# Mutating a minibinder against a dinitrogenase iron-molybdenum cofactor biosynthesis protein

The target is a dinitrogenase iron-molybdenum cofactor biosynthesis protein from Bacillota.

Target sequence: MGYKVAVASSDGKVVNTHFGRALNFLIFEINEDGWEFLESRENRPACSYGEHSEGGLLYSAELLADCKIVLASMIGSGAIQVLEQKGIKAFAAAGYIDELLDRLVNPKIKI

Starting binder sequence: MKEVTKKDAKKLLALLEKAIKKGTGYKKARKAILDFFDKYPFFKESFLFAFGYLDYNLEELSEKALRELIKDSIKYLKFQIKQMQ

Here is the predicted structure of the unmutated complex.
């Protein structure tokens, strides 16, 4: 059985977007044979327009409630806590999406 | 949860850059990296994932691998510091 990973990216190639500013999340499925792109989900970013909102963090976490992992270039401690409460593990990473997802296909990552 | 401060990140970065420039002090640099990881577990896990170190014993690296760890840590620290504006 596979699991879903959400990625904050503005160009579909690199993890380059702060979790709280992501306009969308790219959703991928990871399984033993590899990974595949599923969809893009529109988001209401928590940090848009210079404001921080708890409602925005909860919206994003609920939007991603079926995902086990979130990749973003930066994630604040409040967002990490909300994601953890929903069983979602976050990583602050930069790099090519395909390389990072390939690392998740290897069974050494505990989820 | 404790967030990485810009002060702590810059302090570690300067230490690591000095080690690479001089080509020495790699064990001291590793100690500083590991101490930083203990203080900032989210930073640790994110770095280990992003740079492919999750399955490594960081205390038993060859000198070549230790130099690469230090260089990767410099890259990740610079990336994180730039986002703390």
């Amino acid at each position: 059985m596979g699991y879903k990973v959400a990625v904050a990216s503005s160009d579909g190639k690199v993890v380059n977007t702060h979790f709280g500013r992501a306009l969308n999340f790219l959703i991928f499925e990871i399984n033993e044979d590899g990974w595949e792109f599923l969809e893009s989900r529109e988001n209401r970013p928590a940090c848009s327009y210079g404001e921080h909102s708890e409602g925005g963090l909860l919206y994003s976490a609920e939007l991603l409630a079926d995902c086990k992992i979130v990749l973003a270039s930066m994630i604040g401690s409040g967002a990490i806590q909300v994601l953890e409460q929903k069983g979602i593990k976050a990583f602050a990473a930069a790099g090519y999406i395909d390389e990072l997802l390939d690392r998740l296909v290897n069974p050494k990552i505990k989820i | 949860m404790k967030e990485v401060t810009k002060k702590d990140a810059k302090k570690l970065l300067a230490l690591l850059e000095k080690a690479i420039k001089k080509g020495t002090g790699y064990k001291k640099a590793r100690k500083a990296i590991l101490d930083f990881f203990d203080k900032y577990p989210f930073f640790k896990e994110s770095f280990l994932f992003a740079f492919g170190y999750l399955d490594y014993n960081l205390e038993e690296l060859s000198e070549k691998a230790l130099r690469e760890l230090i260089k990767d840590s410099i890259k990740y620290l610079k990336f994180q510091i730039k986002q703390m504006q």

All structures and binding effects described here are predicted by computation, and none has been measured.

## F49M+L54N

Here F49M+L54N is predicted to keep binding about steady. In helix 3 of the binder, Phe49 lies against target Leu71, Phe91, Ala93, Leu100 and Leu104. Methionine keeps Phe91, Leu100 and Leu104, which suggests that a flexible hydrophobic chain can cover enough of this nonpolar patch. Binder loop position 54 makes no lasting contact as either leucine or asparagine. The starting design remains the incumbent, the best so far.

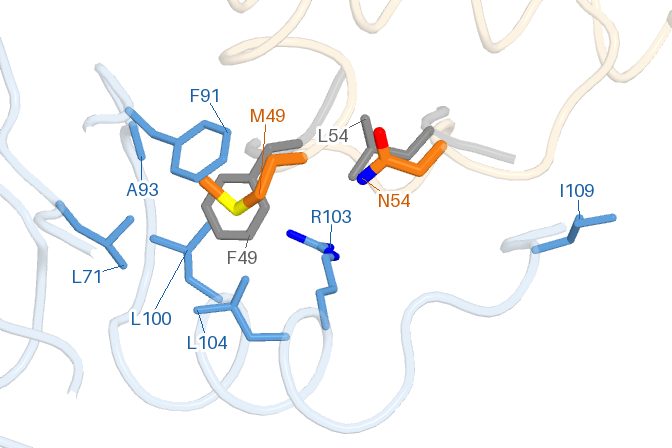
F49M+L54N, with old side chains in gray, new ones in orange, and target residues including Leu71, Phe91, Leu100 and Leu104 in blue. Each close-up shows one of several predicted models, with close polar atoms joined by dashes; the text goes by what most predictions agree on, which may be fewer bonds.

## S46L

The expected effect of S46L on affinity is strongly detrimental. Binder Ser46, in helix 3, sits against target Phe91 and Ala92 and hydrogen-bonds to the Ala92 backbone. With leucine, the binder cannot be placed reliably on the target. Leucine has no hydroxyl for that bond and is probably too bulky for a spot so near the target strand. Ser46 stays.

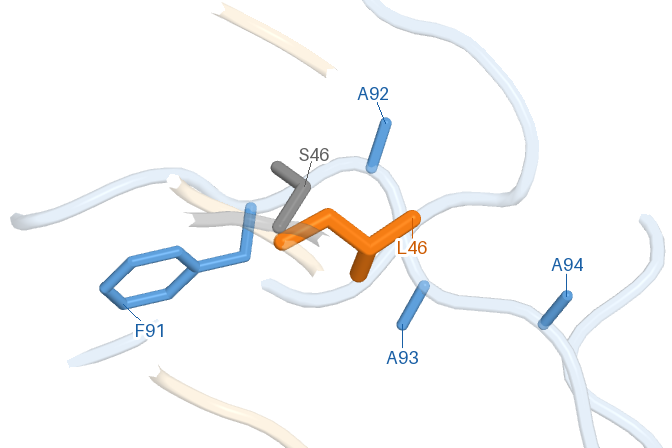
S46L beside target Phe91, Ala92, Ala93 and Ala94.

## M1Y+D55W

So, M1Y+D55W versus the incumbent: the two are predicted to bind about equally. Both positions are in binder loops. Met1 touches target Ser77 and Ile80, whereas tyrosine keeps only Ile80. Binder Asp55 rests against target Lys108; tryptophan retains that contact, leans on target Pro107 and hydrogen-bonds to its backbone. Gains and losses may cancel, or both may matter little. Neither mutation is kept.

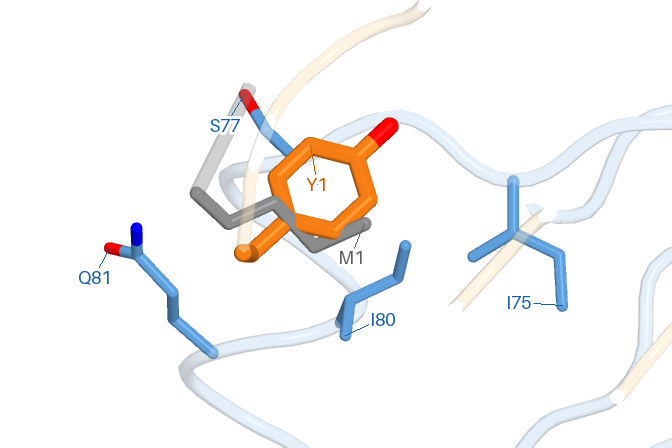
M1Y with target Ile75, Ser77, Ile80 and Gln81.

## A50M+L54E

We flag A50M+L54E as probably tighter than the incumbent, according to the prediction. Binder Ala50, in helix 3, touches target Ala93 and bonds through its backbone to target Arg103. Methionine gives up that bond but reaches both Ala93 and Ala94, while binder Phe49 loses Ala93.

In the binder loop, Glu54 forms a salt bridge with target Arg103, where leucine had no stable partner. Either the charge pairing or the wider nonpolar contact could explain the gain, and this mutant cannot separate them. Both mutations enter the new incumbent.

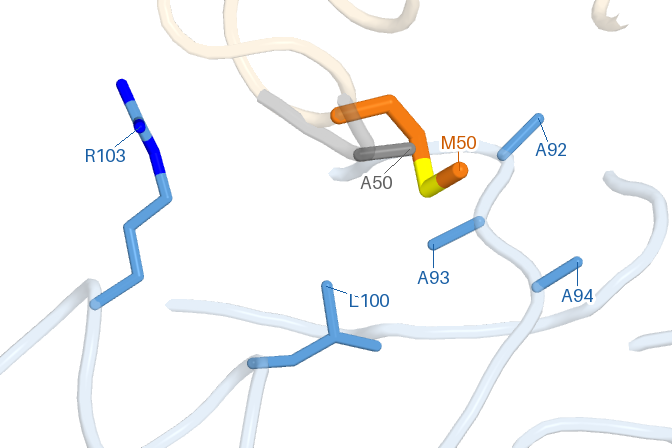
A50M near target Ala93, Ala94, Leu100 and Arg103.

## Y76L

Assessed for binding to the target, Y76L is computed to hold far less strongly than the incumbent. Binder Tyr76 extends from helix 4 to hydrogen-bond with the backbone of target Ala92. Leucine, shorter and without a hydroxyl, makes no persistent contact. The likely lesson is that this backbone needs a polar group delivered at the proper distance. Tyr76 is retained.

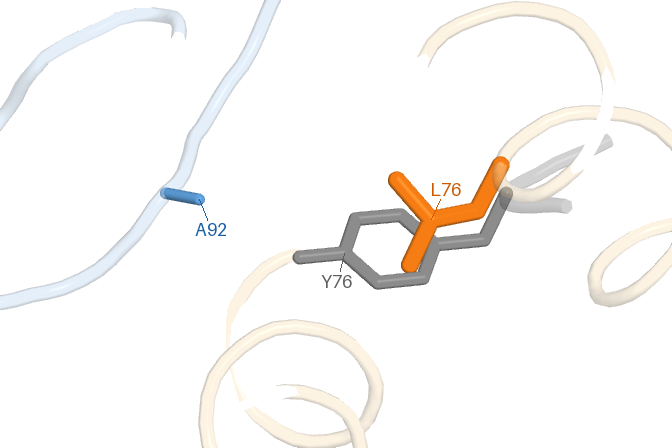
Y76L and target Ala92.

## Q83E

Here Q83E leaves predicted binding essentially unchanged. Binder Gln83, in helix 4, hydrogen-bonds to target Ser73 and lies against Met74. Glutamate has a similar shape but lacks the amide donor, and it exchanges those contacts for a hydrogen bond to target His18. The trade appears roughly even, and the incumbent keeps glutamine.

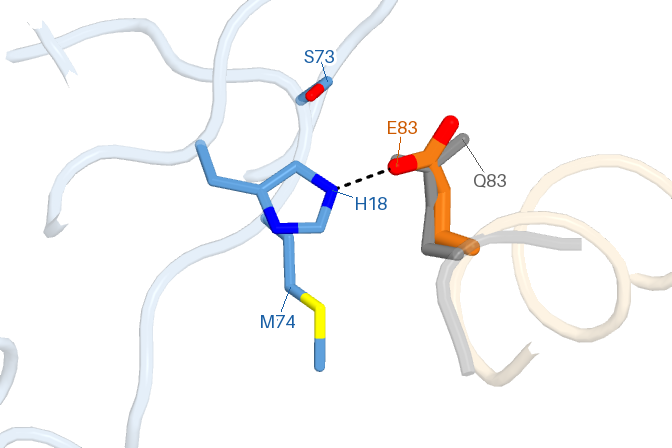
Q83E among target His18, Ser73 and Met74.

## K6L+L48D+F51Y

The expected effect of K6L+L48D+F51Y on affinity is beneficial. Binder position 6, in helix 1, has no sustained target contact before or after. In helix 3, position 48 only grazes target Arg103, and position 51 grazes Arg103 and Lys110, with old and new residues alike.

Elsewhere, binder Phe49 regains target Ala93, and binder Gln83 settles against target Ser73. A small shift in seating is possible, but the mutated residues' own contacts do not explain the result, and none can take individual credit. All three mutations are carried forward.

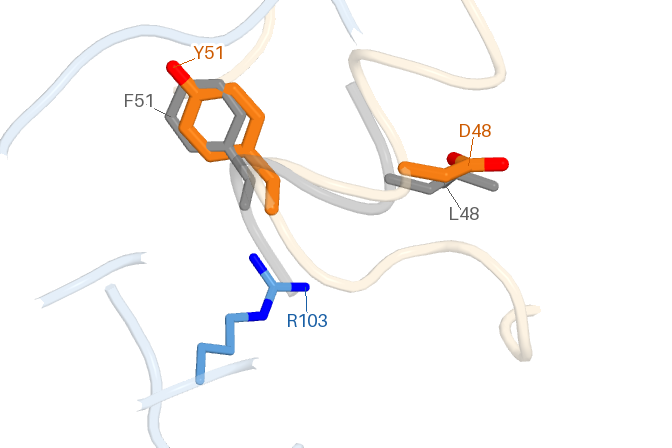
L48D+F51Y with target Arg103.

## S46F

So, S46F versus the incumbent: the mutant is predicted to bind far more weakly. Binder Ser46 nestles against target Ala92 and bonds to its backbone, whereas phenylalanine yields no trustworthy bound arrangement. As with leucine, the probable cause is added bulk together with a lost hydroxyl. The incumbent stands.

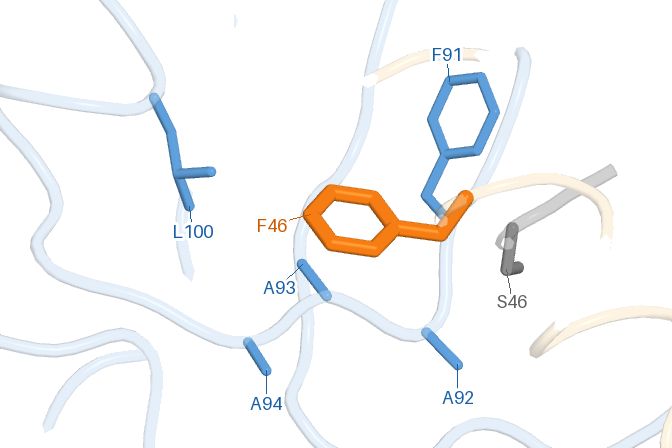
S46F with target Phe91, Ala92, Ala93, Ala94 and Leu100.

## M50V

We flag M50V as probably looser than the incumbent in the model. Binder Met50 spans target Ala93 and Ala94. The shorter, branched valine reaches only Ala93, though its backbone bonds to target Arg103. Next door, binder Phe49 loses its Ala93 contact and its own backbone bond to Arg103. Withdrawal from Ala94 and disturbance of this neighbour may both contribute, and valine is not adopted.

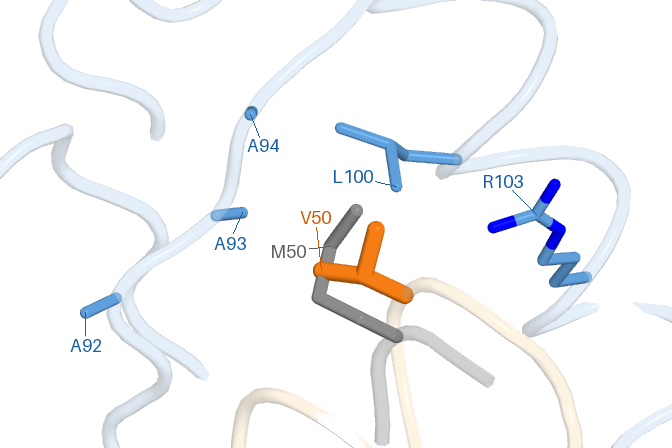
M50V facing target Ala93, Ala94, Leu100 and Arg103.

## M50S

Assessed for binding to the target, M50S is computed to hold more strongly than the incumbent. Serine gives up methionine's contact with target Ala93, stays against Ala94 and adds a hydrogen bond to the Ala94 backbone.

Binder helix 4 gains too: Tyr76 now touches target Ala94, Gln80 bonds to the backbone of target Ser73, and the Gln83 backbone bonds to target His18. A reasonable inference is that a small polar residue satisfies the target loop while leaving room for helix 4 to approach. Ser50 joins the incumbent.

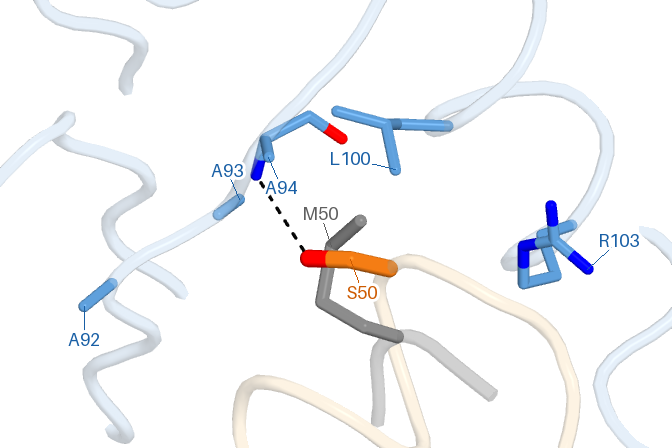
M50S alongside target Ala92, Ala93, Ala94 and Arg103.

## S46P

Here S46P sharply lowers predicted binding. Binder Ser46 bonds to the backbone of target Ala92, but with proline no dependable complex emerges. Proline is compact, yet it lacks both the hydroxyl and the backbone NH that a helix uses, so it may also distort helix 3. The missing hydroxyl is common to all three replacements tried here. Serine remains.

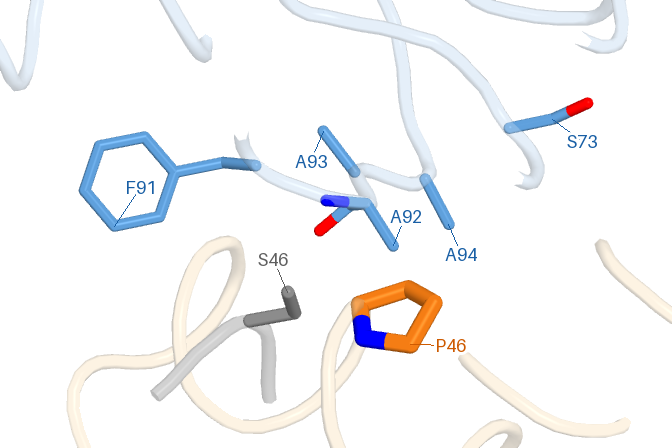
S46P near target Ser73, Phe91, Ala92 and Ala93.

## Y56E+F79W

No appreciable effect on affinity is expected from Y56E+F79W. Binder loop position 56 has no regular target partner in either form. In helix 4, Phe79 covers target Ser73, Ala93 and Ala94; the larger tryptophan trades Ala93 for target Asn16. The backbone bond from binder Gln83 to target His18 also disappears. Either ring seems to suit these target loops, and neither mutation is taken up.

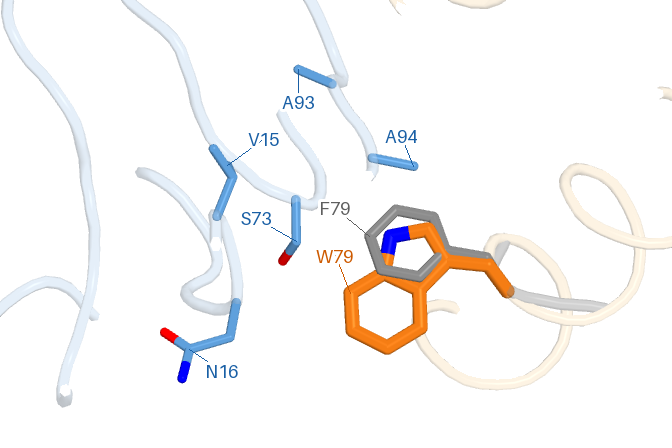
F79W with target Val15, Asn16, Ser73, Ala93 and Ala94.

## S50A+E54L

So, S50A+E54L versus the incumbent: the mutant is modelled as binding much more weakly. Both binder positions revert to their starting residues. Ala50 loses serine's hold on target Ala94 and bonds through its backbone to target Arg103 instead. The helix 4 contacts that arrived with Ser50 vanish.

Binder Glu54 by now only brushes target Arg103 and Lys108, while Leu54 touches target Ile109. This pattern points toward the lost hydroxyl, although the paired change prevents a firm assignment. The incumbent is unchanged.

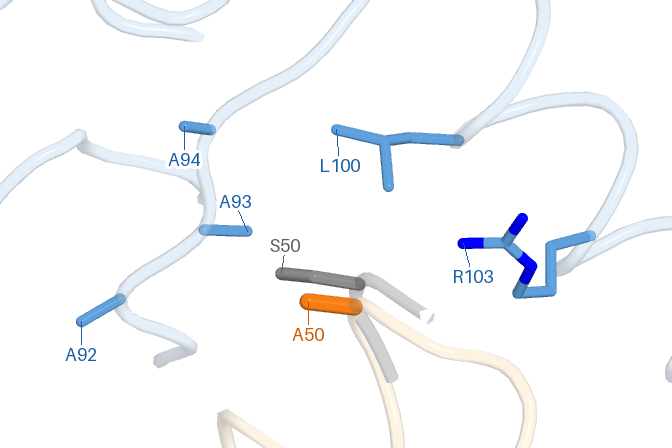
S50A beside target Ala92, Ala93, Ala94 and Arg103.

## F49L+S50E

We flag F49L+S50E as predicted to be far looser than the incumbent. At binder position 49, leucine keeps target Phe91, Leu100, Leu104 and the backbone bond to Arg103. However, it leaves Leu71 and Ala93 and lies against Arg103 and Ile109.

Binder Glu50 hydrogen-bonds to the backbone of target Ala94 and Gly95, but serine's snug fit on Ala94 goes, as do the helix 4 contacts gained with it. Hydrogen bonding to this loop apparently does not suffice. The longer, charged glutamate, the lost ring or both may be responsible, and both mutations are dropped.

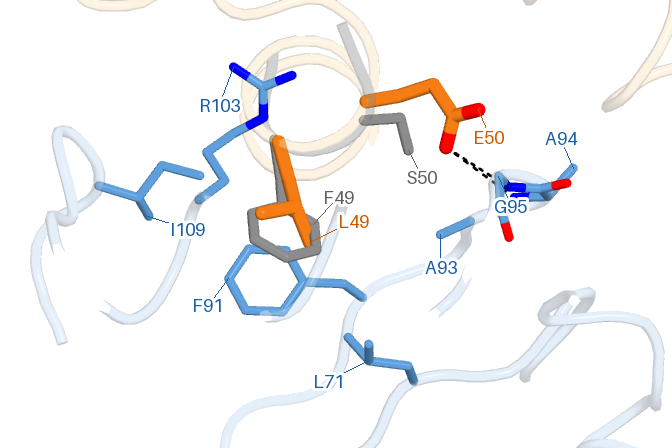
F49L+S50E with target Leu71, Phe91, Ala94, Gly95, Arg103 and Ile109.

## Y56F

Assessed for binding to the target, Y56F is computed to hold about as strongly as the incumbent. Neither ring at this binder loop position engages the target consistently, so removing the hydroxyl presumably costs the interface little. Tyr56 stays.

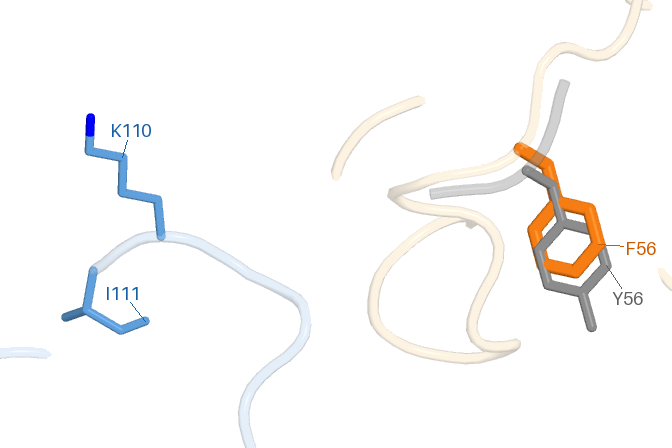
Y56F with target Lys110 and Ile111.

## E45P+Y56L

Here E45P+Y56L is predicted to lower binding greatly. Binder Glu45, in helix 3, lies along target Lys89 and Phe91 and forms a salt bridge with the lysine. Proline merely skims Phe91, carries no charge and may bend the helix beside binder Ser46. Position 56 still has no firm contact, making E45P the likelier cause, though it is not tested alone. Neither mutation is kept.

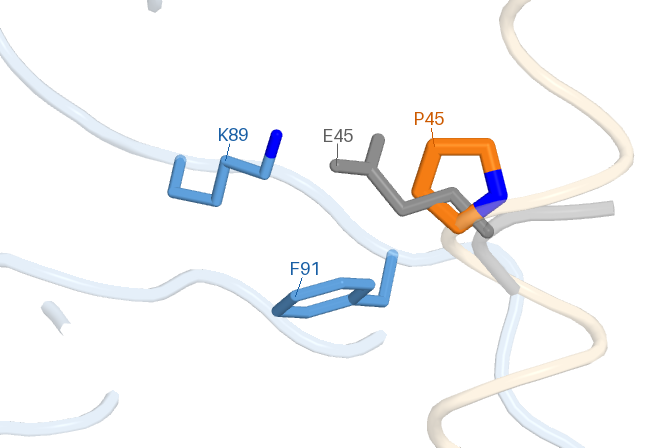
E45P opposite target Lys89 and Phe91.

## G52R

The expected effect of G52R on affinity is negligible. Binder Gly52, in a loop, hardly meets target Arg103. Arginine rests against that residue but brings like charges together, and the backbone bond from binder Gln83 to target His18 is lost. The added contact may offset these costs. Glycine is retained.

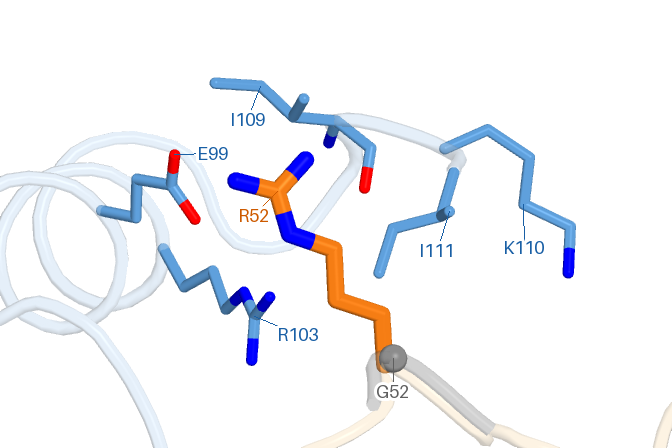
G52R near target Glu99, Arg103, Ile109 and Lys110.

## F42L

So, F42L versus the incumbent: the mutant is predicted to bind far more weakly. Binder Phe42, in helix 3, spreads across target Ile80, Ala90, Phe91 and Ala92. Leucine makes only glancing contact with Ile80, and binder Met1 loses that same target residue. Hydrophobicity alone seems insufficient here, where the ring's breadth probably bridges the target's helix and strand. Phe42 stays.

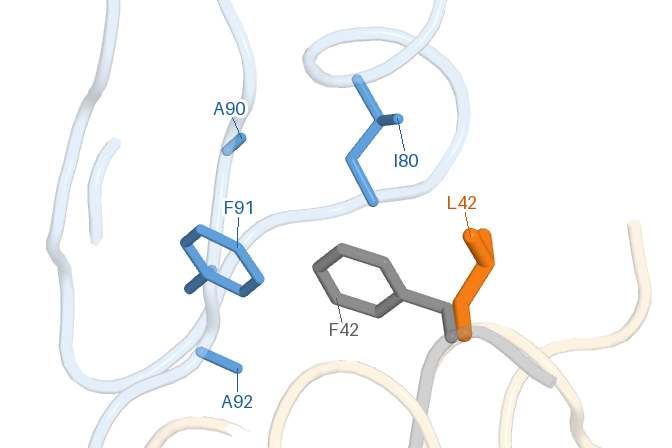
F42L with target Ile80, Ala90, Phe91 and Ala92.

## The resulting design

The best design overall is the incumbent established by M50S. It differs from the start by K6L+L48D+A50S+F51Y+L54E and is predicted to bind far better, with a confidently modelled interface.

Final binder sequence: MKEVTLKDAKKLLALLEKAIKKGTGYKKARKAILDFFDKYPFFKESFDFSYGYEDYNLEELSEKALRELIKDSIKYLKFQIKQMQ

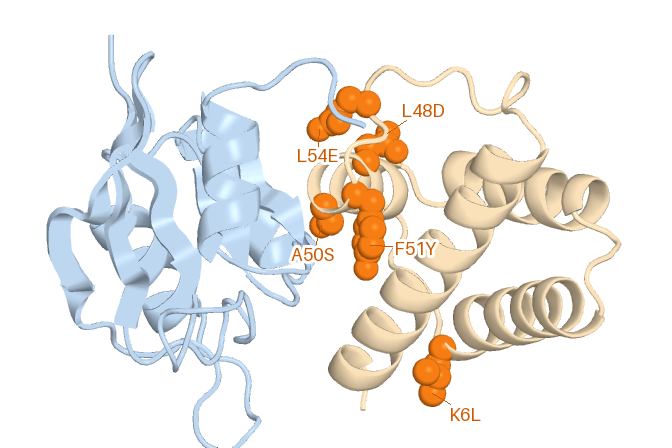
The whole final complex, with the target pale blue, the binder pale orange and side chains that differ from the start as orange spheres.

## What this target wants from a binder

The predictions favor hydroxyl groups aimed at the target's backbone: binder Ser46 and Tyr76 at Ala92, and binder Ser50 at Ala94. The helix 3 positions appear best served by a small side chain, while position 76 seems to need tyrosine's reach.

Around these bonds, they favor broad nonpolar side chains. Binder Phe42 covers target Ile80 and the strand from Ala90 to Ala92. Binder Phe49 fills the patch around target Phe91, Leu100 and Leu104, and binder Phe79 covers target Ser73, Ala93 and Ala94. Methionine at 49 and tryptophan at 79 appear tolerated, each within a double mutant.

Polar partners complete the modelled interface, with binder Glu45 facing target Lys89, and binder Gln80 and Gln83 facing target Ser73. Glutamate serves about equally at 83. Binder Leu6, Asp48, Tyr51 and Glu54 belong to favored combinations, but their separate contributions are unknown.

The predictions argue against leucine, phenylalanine or proline at binder position 46, leucine at 42 or 76, and valine at 50. With less certainty about the individual cause, they also disfavor proline at 45, leucine at 49, and alanine or glutamate at 50. The changes tried at loop positions 1, 52, 55 and 56 bring no expected gain, so the priority is to preserve the backbone-directed hydroxyls and the aromatic rings around them.